The target is an F-box family protein from Rhynchospora pubera, possibly just one domain of it.

Target sequence: MGTASGVKRIENEYSDRLSRLSDELIVSVLSLLPAKEVAQTCILSKRWRNLWAAVPSLCFAMRDWNNDFKKFMGFVCNFLLKRDKTIDTQIFHILCQDCSGIVSSEVNEWITYAVEHNPKILKLSFSDYDGIPDCVFTCKTLESLKLKMKFWKPMDLKPSEIVCLPKLRNLDLEGHLLLH

Starting minibinder: MKEPEISLSEAFELIDPIIPKSGGRHDRAKAAAAVAKFVEALLKDGKAELEFGSFRIRFTVEK

The two are predicted to dock like this:
């Protein structure tokens, strides 16, 4: 049974629902952009600034920072620090192709962050090799893994018997294999 | 005097273990043949691609 206040509450509920739908649309748009562009877009709007921390699709490319690892690291660390940690990192890309000066321990912390937030897609591209953290190869939620290394050493090739990726639907390995 | 580059057999033994072994698949010969073709192309052409089920491997090597 409707009440006299029901009309006013219904109008407020519609306005509230439209606001939520608009926020979801903004997050959907931000999910299509590299993380640098997400941050830049959020400078333009106070509303968008509060939503970028919840984007479930993250793409970090060192080339967006002129291959300056210190600037890249400062951006990525700050982005992840301010992120809503209750939001899964469904899609996580780290792209450091044709780059030097990478500090692998920092990058491995970012990869570990991603693995801990139920990713479906990981794309990791590096010029320097320092070993992908083992947790990547035991990630229970992962559906797609792409590893592009400038160089692969024989010891980097993981026998399938030690890999545990129960939801994996796509594995893509690419690079220059060093045989001797 | 230099030793020969890695043999077809050595390259096969390096690549074959990374291909998943399925309990439901009985055609080990089919998997081995795909790896052998991949390795042969890799050593001959300096690059090759293997696609086996959900897995794709694209490597280059020094000639």
């Amino acid at each position: 049974m409707g009440t006299a206040s029901g009309v006013k509450r219904i109008e407020n509920e519609y306005s509230d629902r439209l606001s939520r739908l608009s926020d979801e649309l903004i997050v959907s748009v931000l999910s299509l952009l590299p993380a640098k562009e997400v941050a830049q877009t959020c400078i333009l709007s106070k509303r968008w600034r509060n939503l970028w921390a919840a984007v479930p699709s993250l793409c970090f490319a060192m080339r967006d920072w002129n291959n300056d690892f210190k600037k890249f690291m400062g951006f990525v660390c700050n982005f992840l620090l301010k992120r809503d940690k209750t939001i899964d990192t469904q899609i996580f890309h780290i792209l450091c192709q044709d780059c030097s000066g990478i500090v692998s321990s920092e990058v491995n912390e970012w990869i570990t962050y991603a693995v801990e937030h139920n990713p479906k897609i990981l794309k990791l591209s590096f010029s320097d090799y320092d070993g992908i953290p083992d947790c990547v190869f035991t990630c229970k939620t992962l559906e797609s893994l792409k590893l592009k290394m400038k160089f692969w050493k024989p010891m980097d090739l993981k026998p399938s018997e030690i890999v545990c990726l129960p939801k994996l639907r796509n594995l893509d390995l690419e690079g220059h294999l060093l045989l001797h | 005097m230099k030793e020969p580059e890695i043999s077809l057999s050595e390259a096969f033994e390096l690549i074959d273990p990374i291909i998943p072994k399925s309990g439901g698949r009985h055609d080990r010969a089919k998997a081995a043949a795909a790896v052998a073709k991949f390795v042969e192309a890799l050593l001959k052409d300096g690059k090759a691609e293997l696609e086996f089920g959900s897995f794709r491997i694209r490597f280059t090597v020094e000639k």

All structures and changes in binding described here are computational predictions, unconfirmed by measurement.

The first design, Glu5Asp + Leu14Phe + Phe59Lys, is predicted to bind far worse than the starting binder, its parent. No reliable bound structure emerges. In the parent, Leu14 on the first helix contacts the target's Pro154 and Leu157, while Glu5 only grazes the target. Binder Phe59, on the second strand, lies among target residues including Trp152, Leu157, Leu173 and Leu177. Putting a charge in that hydrophobic patch is the likeliest problem, though the mutations are not separated.

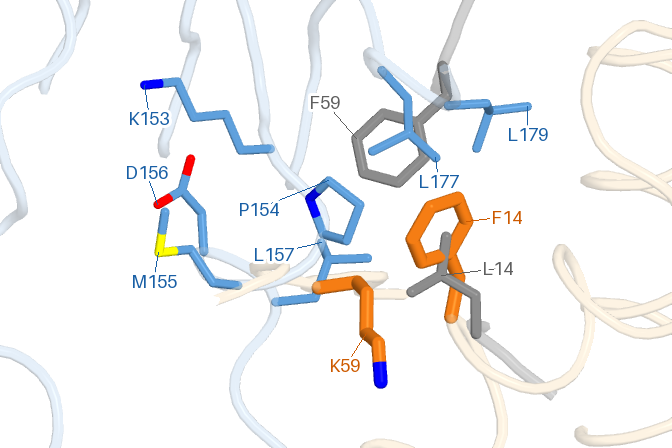
Phe59Lys and Leu14Phe laid onto the parent's pose near target Pro154, Leu157 and Leu177, with old side chains gray, new ones orange and target residues blue. Here and below, any dashes link polar atoms that lie close in one sampled model; the discussion ignores those that don't recur across predictions.

With Lys21Phe + Phe55Lys, predicted affinity decreases sharply. Binder position 21, in a loop, makes no lasting contact with either side chain. Lys55 still reaches the target's Leu171, but a charged chain is probably a poor substitute for an aromatic ring beside a leucine. The binder's Pro17 also loses its backbone hydrogen bond to target Ser160.

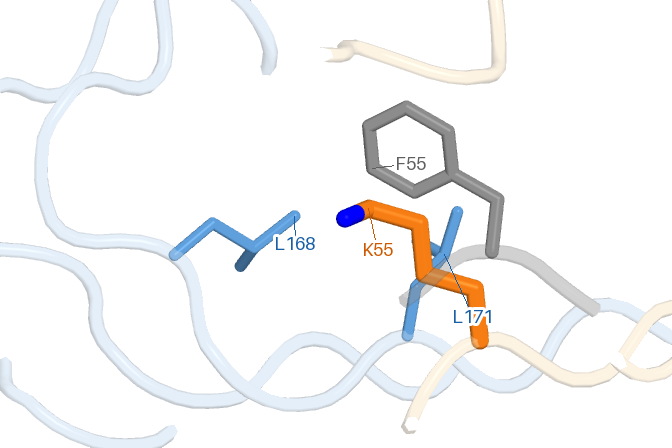
Phe55Lys beside the target's Leu168 and Leu171.

Ile18Pro + Phe59Leu is expected to be a much weaker binder, and the model cannot place it with confidence. The parent's Ile18 touches target Leu157 from the first helix, which a proline could distort. Leu59 stays hydrophobic but lacks the broad ring that the parent sets against target Trp152. Either change could be responsible.

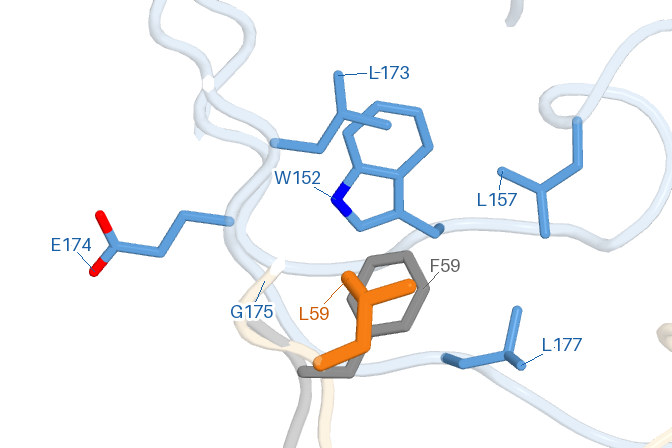
Phe59Leu with the target's Trp152, Leu157, Leu173 and Leu177.

Glu5Asp + Ile15Glu + Glu62Arg is predicted to be severely damaging, again leaving no dependable complex. In the parent, Ile15 only brushes the target's Leu157 and Leu177, and Glu62 rests against target His176. These modest contacts hardly explain the result. A charge at position 15 might disturb the binder's own helix packing.

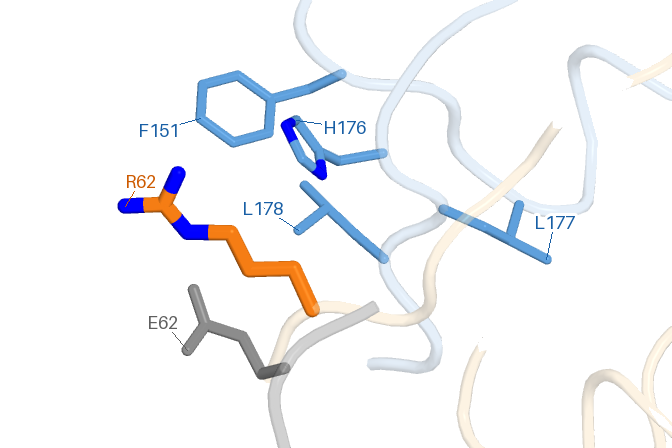
Glu62Arg near the target's Phe151, His176, Leu177 and Leu178.

Pro17Gly + Ile18Val is predicted to diminish binding greatly. The binder settles in a different position, where Gly17 lacks the backbone hydrogen bond to target Ser160 and Val18 meets target Leu171 instead of Leu157. Both new residues are smaller, and glycine adds flexibility, so the helix may fit the target more loosely.

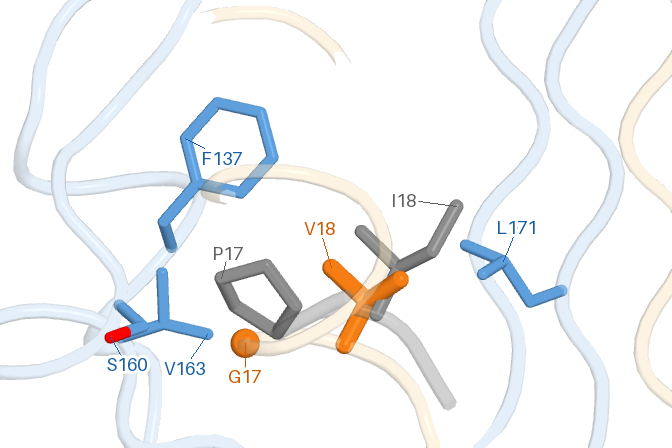
Ile18Val and Pro17Gly near target Phe137, Ser160, Val163 and Leu171, with the parent laid onto the new pose.

For Lys21Arg + Glu62Arg, the prediction is much worse binding. Binder position 21 stays off the interface. Arg62 trades contact with target His176 for Phe151 and Leu178, and gains a backbone hydrogen bond to target Leu177. Meanwhile, hydrogen bonds from binder Pro17 to target Ser160 and from binder Thr60 to target His176 disappear. The mixed changes do not clearly account for so large a drop.

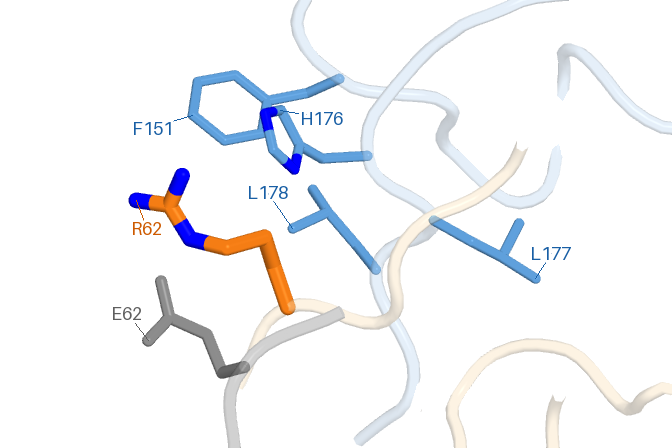
Glu62Arg among the target's Phe151, His176, Leu177 and Leu178.

Ser7Leu + Leu14Phe + Ile18Leu is predicted to bind better. The binder repositions, and Phe14 touches target Leu157 and Leu173, where Leu14 touched Pro154 and Leu157. Leu18 leaves target Leu157 for Val163, Leu165 and Leu168, while Leu7 comes just within reach of target Leu179, which Ser7 did not contact. Binder Pro17 loses its hydrogen bond to target Ser160 but gains contact with Val163.

The helix seems to cover the target's hydrophobic surface more effectively, although no single mutation can take the credit. This also suggests that Phe14 was not the main problem in the first design. All three mutations carry forward into the new parent.

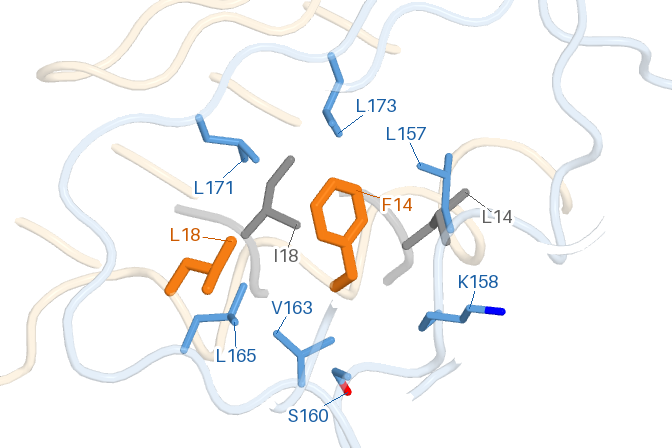
Leu14Phe and Ile18Leu near target Leu157, Val163, Leu165 and Leu173, with the previous parent laid onto the new pose.

Predicted affinity decreases with Lys21Arg + Thr60Glu. Arg21 again has no stable partner on the target. Glu60, in the binder's second strand, keeps the backbone hydrogen bonds to target Gly175 and Leu177, but only leans on target His176, to which Thr60 was hydrogen bonded. Threonine's branched side chain also suits a strand better than glutamate does, which may matter here.

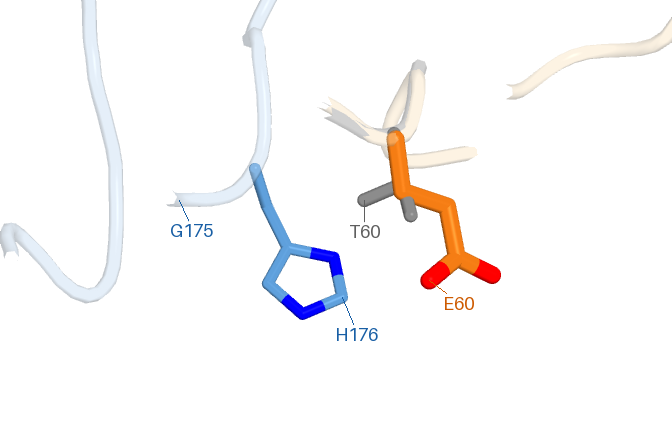
Thr60Glu beside the target's Gly175 and His176.

Phe55Lys + Arg58Asn + Phe59Val is predicted to bind far worse, with no trustworthy placement on the target. In the parent, Phe55 covers target Leu168 and Leu171, Arg58 lies along target Glu174, and Phe59 meets target Trp152 and Leu173. The design removes both aromatic rings and a positive charge beside an acidic residue, plausibly stripping the strand of much of its side-chain support.

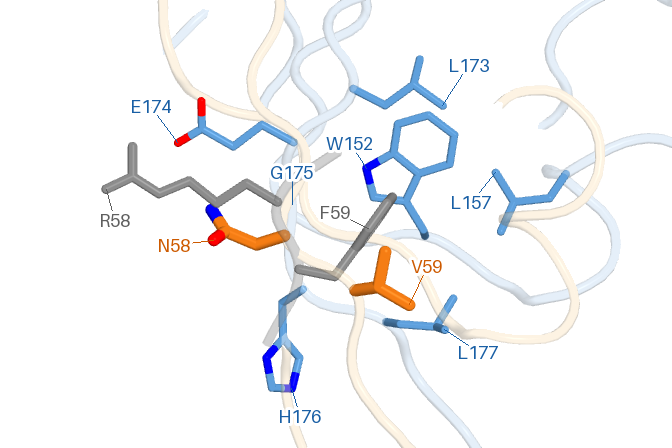
Phe59Val and Arg58Asn laid onto the parent's pose near target Trp152, Leu173 and Glu174.

Lys21Arg + Ser54Asn is predicted to be advantageous. Arg21 still makes no lasting contact. Asn54, in the loop before the binder's second strand, touches target Asn170 and forms a backbone hydrogen bond to target Leu171, just as serine did. Elsewhere, binder Phe14 gains target Val163 and binder Phe59 gains target Leu177, while Thr60 now touches target His176 without a hydrogen bond.

The mutated residues' own contacts do not explain the gain. Asparagine may favor a loop shape that seats the strand well, but its effect is not isolated. This design becomes the parent.

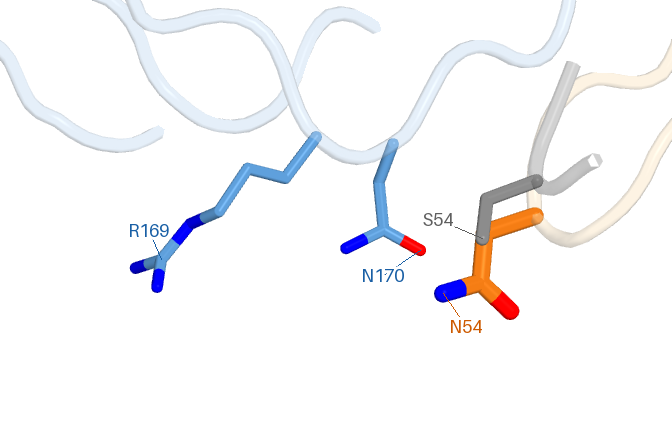
Ser54Asn next to the target's Arg169 and Asn170.

Ile6Lys + Thr60Glu is expected to be a weaker binder. Neither side chain at binder position 6 engages the target, and Glu60 keeps the backbone bonds and the contact with target His176 that Thr60 has. The notable loss is on the helix, where Phe14 separates from target Phe137, Trp152 and Lys158. New contacts from the binder's Leu8, Ala11 and Phe12 apparently do not compensate.

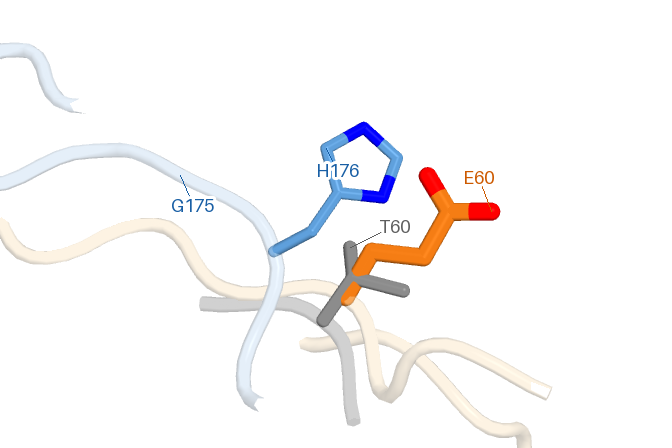
Thr60Glu with target residues Gly175 and His176.

Ser22Asn + Ala36Arg + Thr60Glu is predicted to diminish binding. Binder positions 22, in a loop, and 36, in the second helix, stay clear of the target before and after. Glu60 again preserves the local contacts, while Phe14 loses target Lys158 and Val163. Every design with Thr60Glu falls below its parent, which implicates glutamate, though it never appears alone.

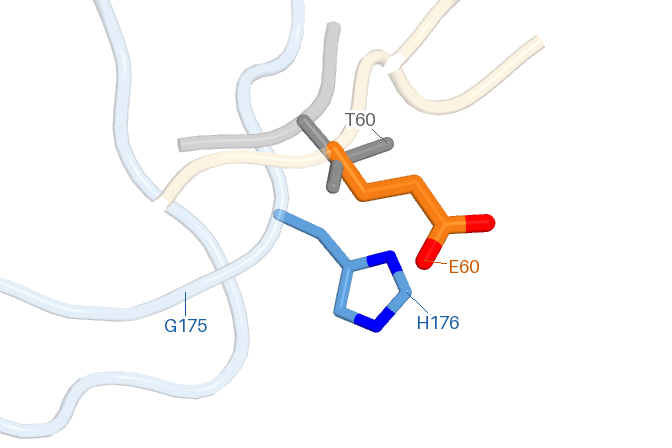
Thr60Glu alongside Gly175 and His176 of the target.

Ile57Phe + Glu62Phe is predicted to bind worse. Phe57 touches the same target residues as Ile57, Leu171 and Leu173. Phe62 gives up glutamate's hydrogen bond to target His176 and picks up target Phe151. Binder Arg58 gains a salt bridge to target Asp172, but Phe14, Pro17 and Leu18 all lose target Val163. The extra bulk in the strand may push the helix off that residue.

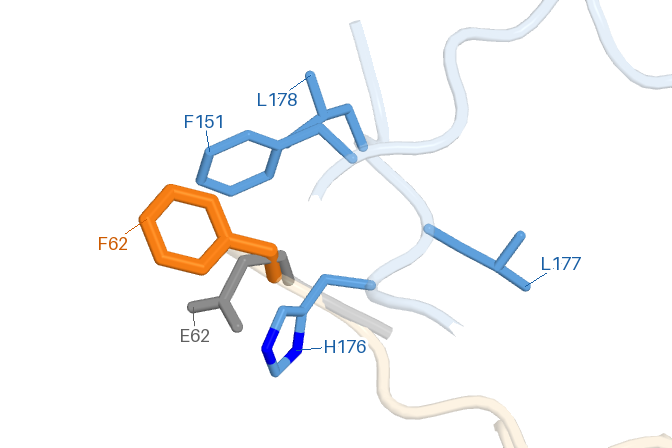
Glu62Phe near target Phe151, His176 and Leu178.

With Glu13Leu + Gly23Ile + Glu62Val, predicted affinity decreases. Leu13 removes a potential repulsion between binder Glu13 and target Glu161, but only skims target Ser160, and binder loop position 23 remains out of contact. Val62 touches target His176 and Leu178, yet its side chain cannot form the hydrogen bond to the histidine. Binder Phe14 also loses target Val163, and Phe59 loses target Leu177. Any relief from repulsion seems to be outweighed.

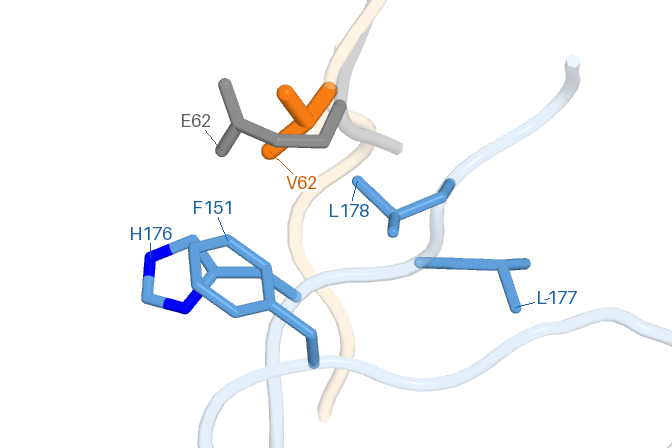
Glu62Val with the target's Phe151, His176, Leu177 and Leu178.

Leu7Met + Phe14Glu is predicted to be highly damaging. Met7 keeps leucine's contact with target Leu179, so suspicion falls on binder position 14. The parent's ring sits among the target's Phe137, Trp152, Leu157, Lys158, Val163 and Leu173, whereas Glu14 only grazes Leu157 and Lys158. A carboxylate is costly to bury and probably leaves this largely hydrophobic pocket unfilled.

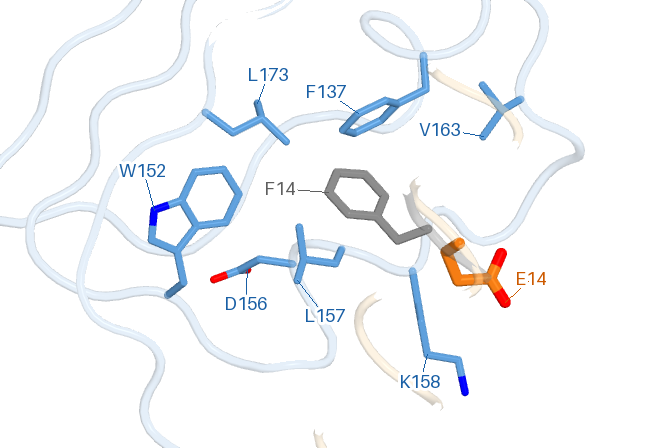
Phe14Glu near target Phe137, Trp152, Leu157, Lys158, Val163 and Leu173.

Phe14Tyr + Arg56Lys + Thr60Ser is expected to be a far weaker binder, conservative as it looks. Lys56 and Ser60 retain the strand's backbone hydrogen bonds, and Ser60 adds a hydrogen bond to target His176. Tyr14 keeps target Phe137, Leu157 and Val163 but loses Trp152, Lys158 and Leu173. Its hydroxyl may stop the ring from seating deeply, although the strand mutations could contribute too.

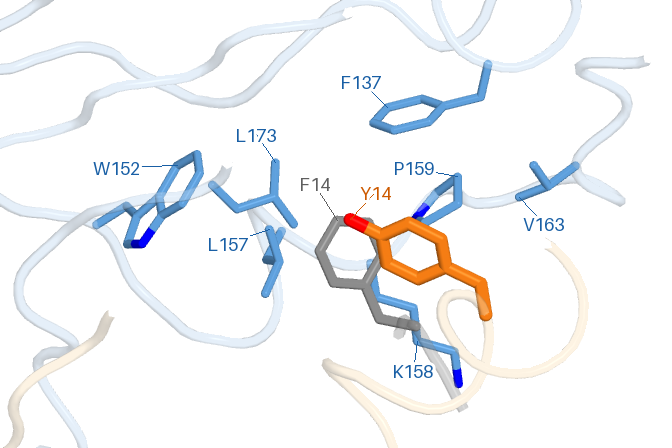
Phe14Tyr among target Phe137, Trp152, Leu157, Val163 and Leu173.

Arg56Asn + Phe59Ile is predicted to diminish binding sharply. Asn56 keeps the backbone bonds to target Leu171 and Leu173. Ile59, however, loses the ring's contacts with target Trp152, Leu173 and Glu174, and makes only glancing contact with Gly175 and Leu177. Together with the earlier leucine, valine and lysine designs, this suggests that binder position 59 needs phenylalanine's size and flat shape as well as its hydrophobicity.

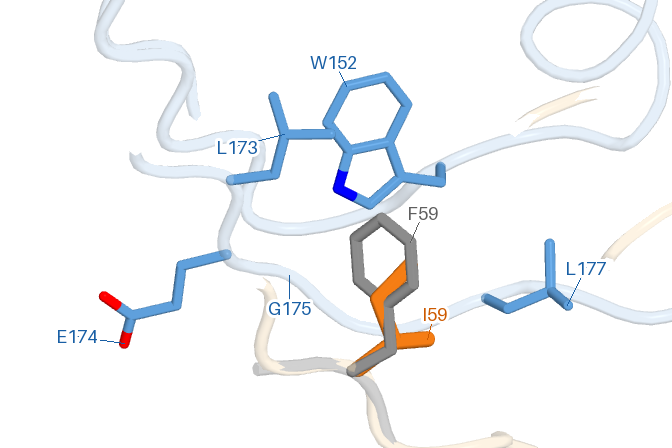
Phe59Ile beside target Trp152, Leu173, Glu174, Gly175 and Leu177.

The best design overall carries Ser7Leu + Leu14Phe + Ile18Leu + Lys21Arg + Ser54Asn. It is predicted to bind better than the starting binder, and its interface is modelled with confidence.

Final sequence: MKEPEILLSEAFEFIDPLIPRSGGRHDRAKAAAAVAKFVEALLKDGKAELEFGNFRIRFTVEK

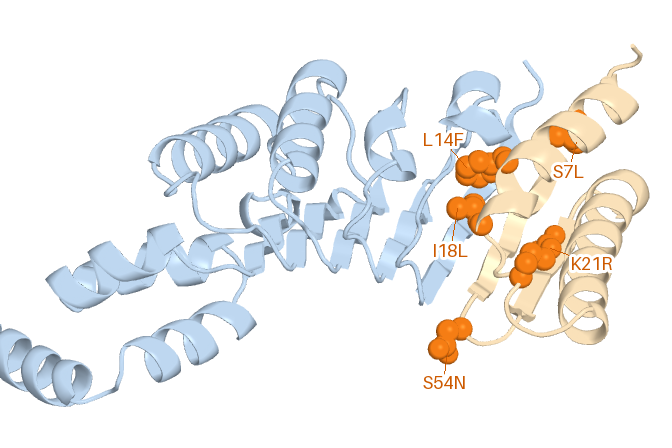
The whole final complex, with the target pale blue, the binder pale orange and side chains that differ from the start shown as orange spheres.

The predictions favor a binder that pairs a strand with the target's strand and lays a helix over the neighboring hydrophobic surface. Binder positions 54, 56, 58, 60 and 62 supply backbone hydrogen bonds to target Leu171, Leu173, Gly175 and Leu177. Along that stretch, the favored design has Asn54 beside target Asn170, Arg58 in a salt bridge with target Glu174, and Thr60 and Glu62 against target His176.

Backbone pairing alone does not appear to be enough. The predictions favor phenylalanine at binder position 14, in the pocket lined by target Phe137, Trp152, Leu157, Val163 and Leu173, and at position 59, against target Trp152, Leu173 and Leu177. Supporting them are the binder's Pro17 and Leu18 on target Val163, Phe55 and Ile57 on target Leu171, and Leu7 and Val61 on target Leu179.

Since mutations always come in combination, the preferences at individual positions are inferences. On the binder, the predictions argue against charges at 14, 55 and 59, tyrosine at 14, smaller aliphatic residues at 59, glycine at 17, proline or valine at 18, glutamate at 60, and replacing Glu62 with arginine, phenylalanine or valine.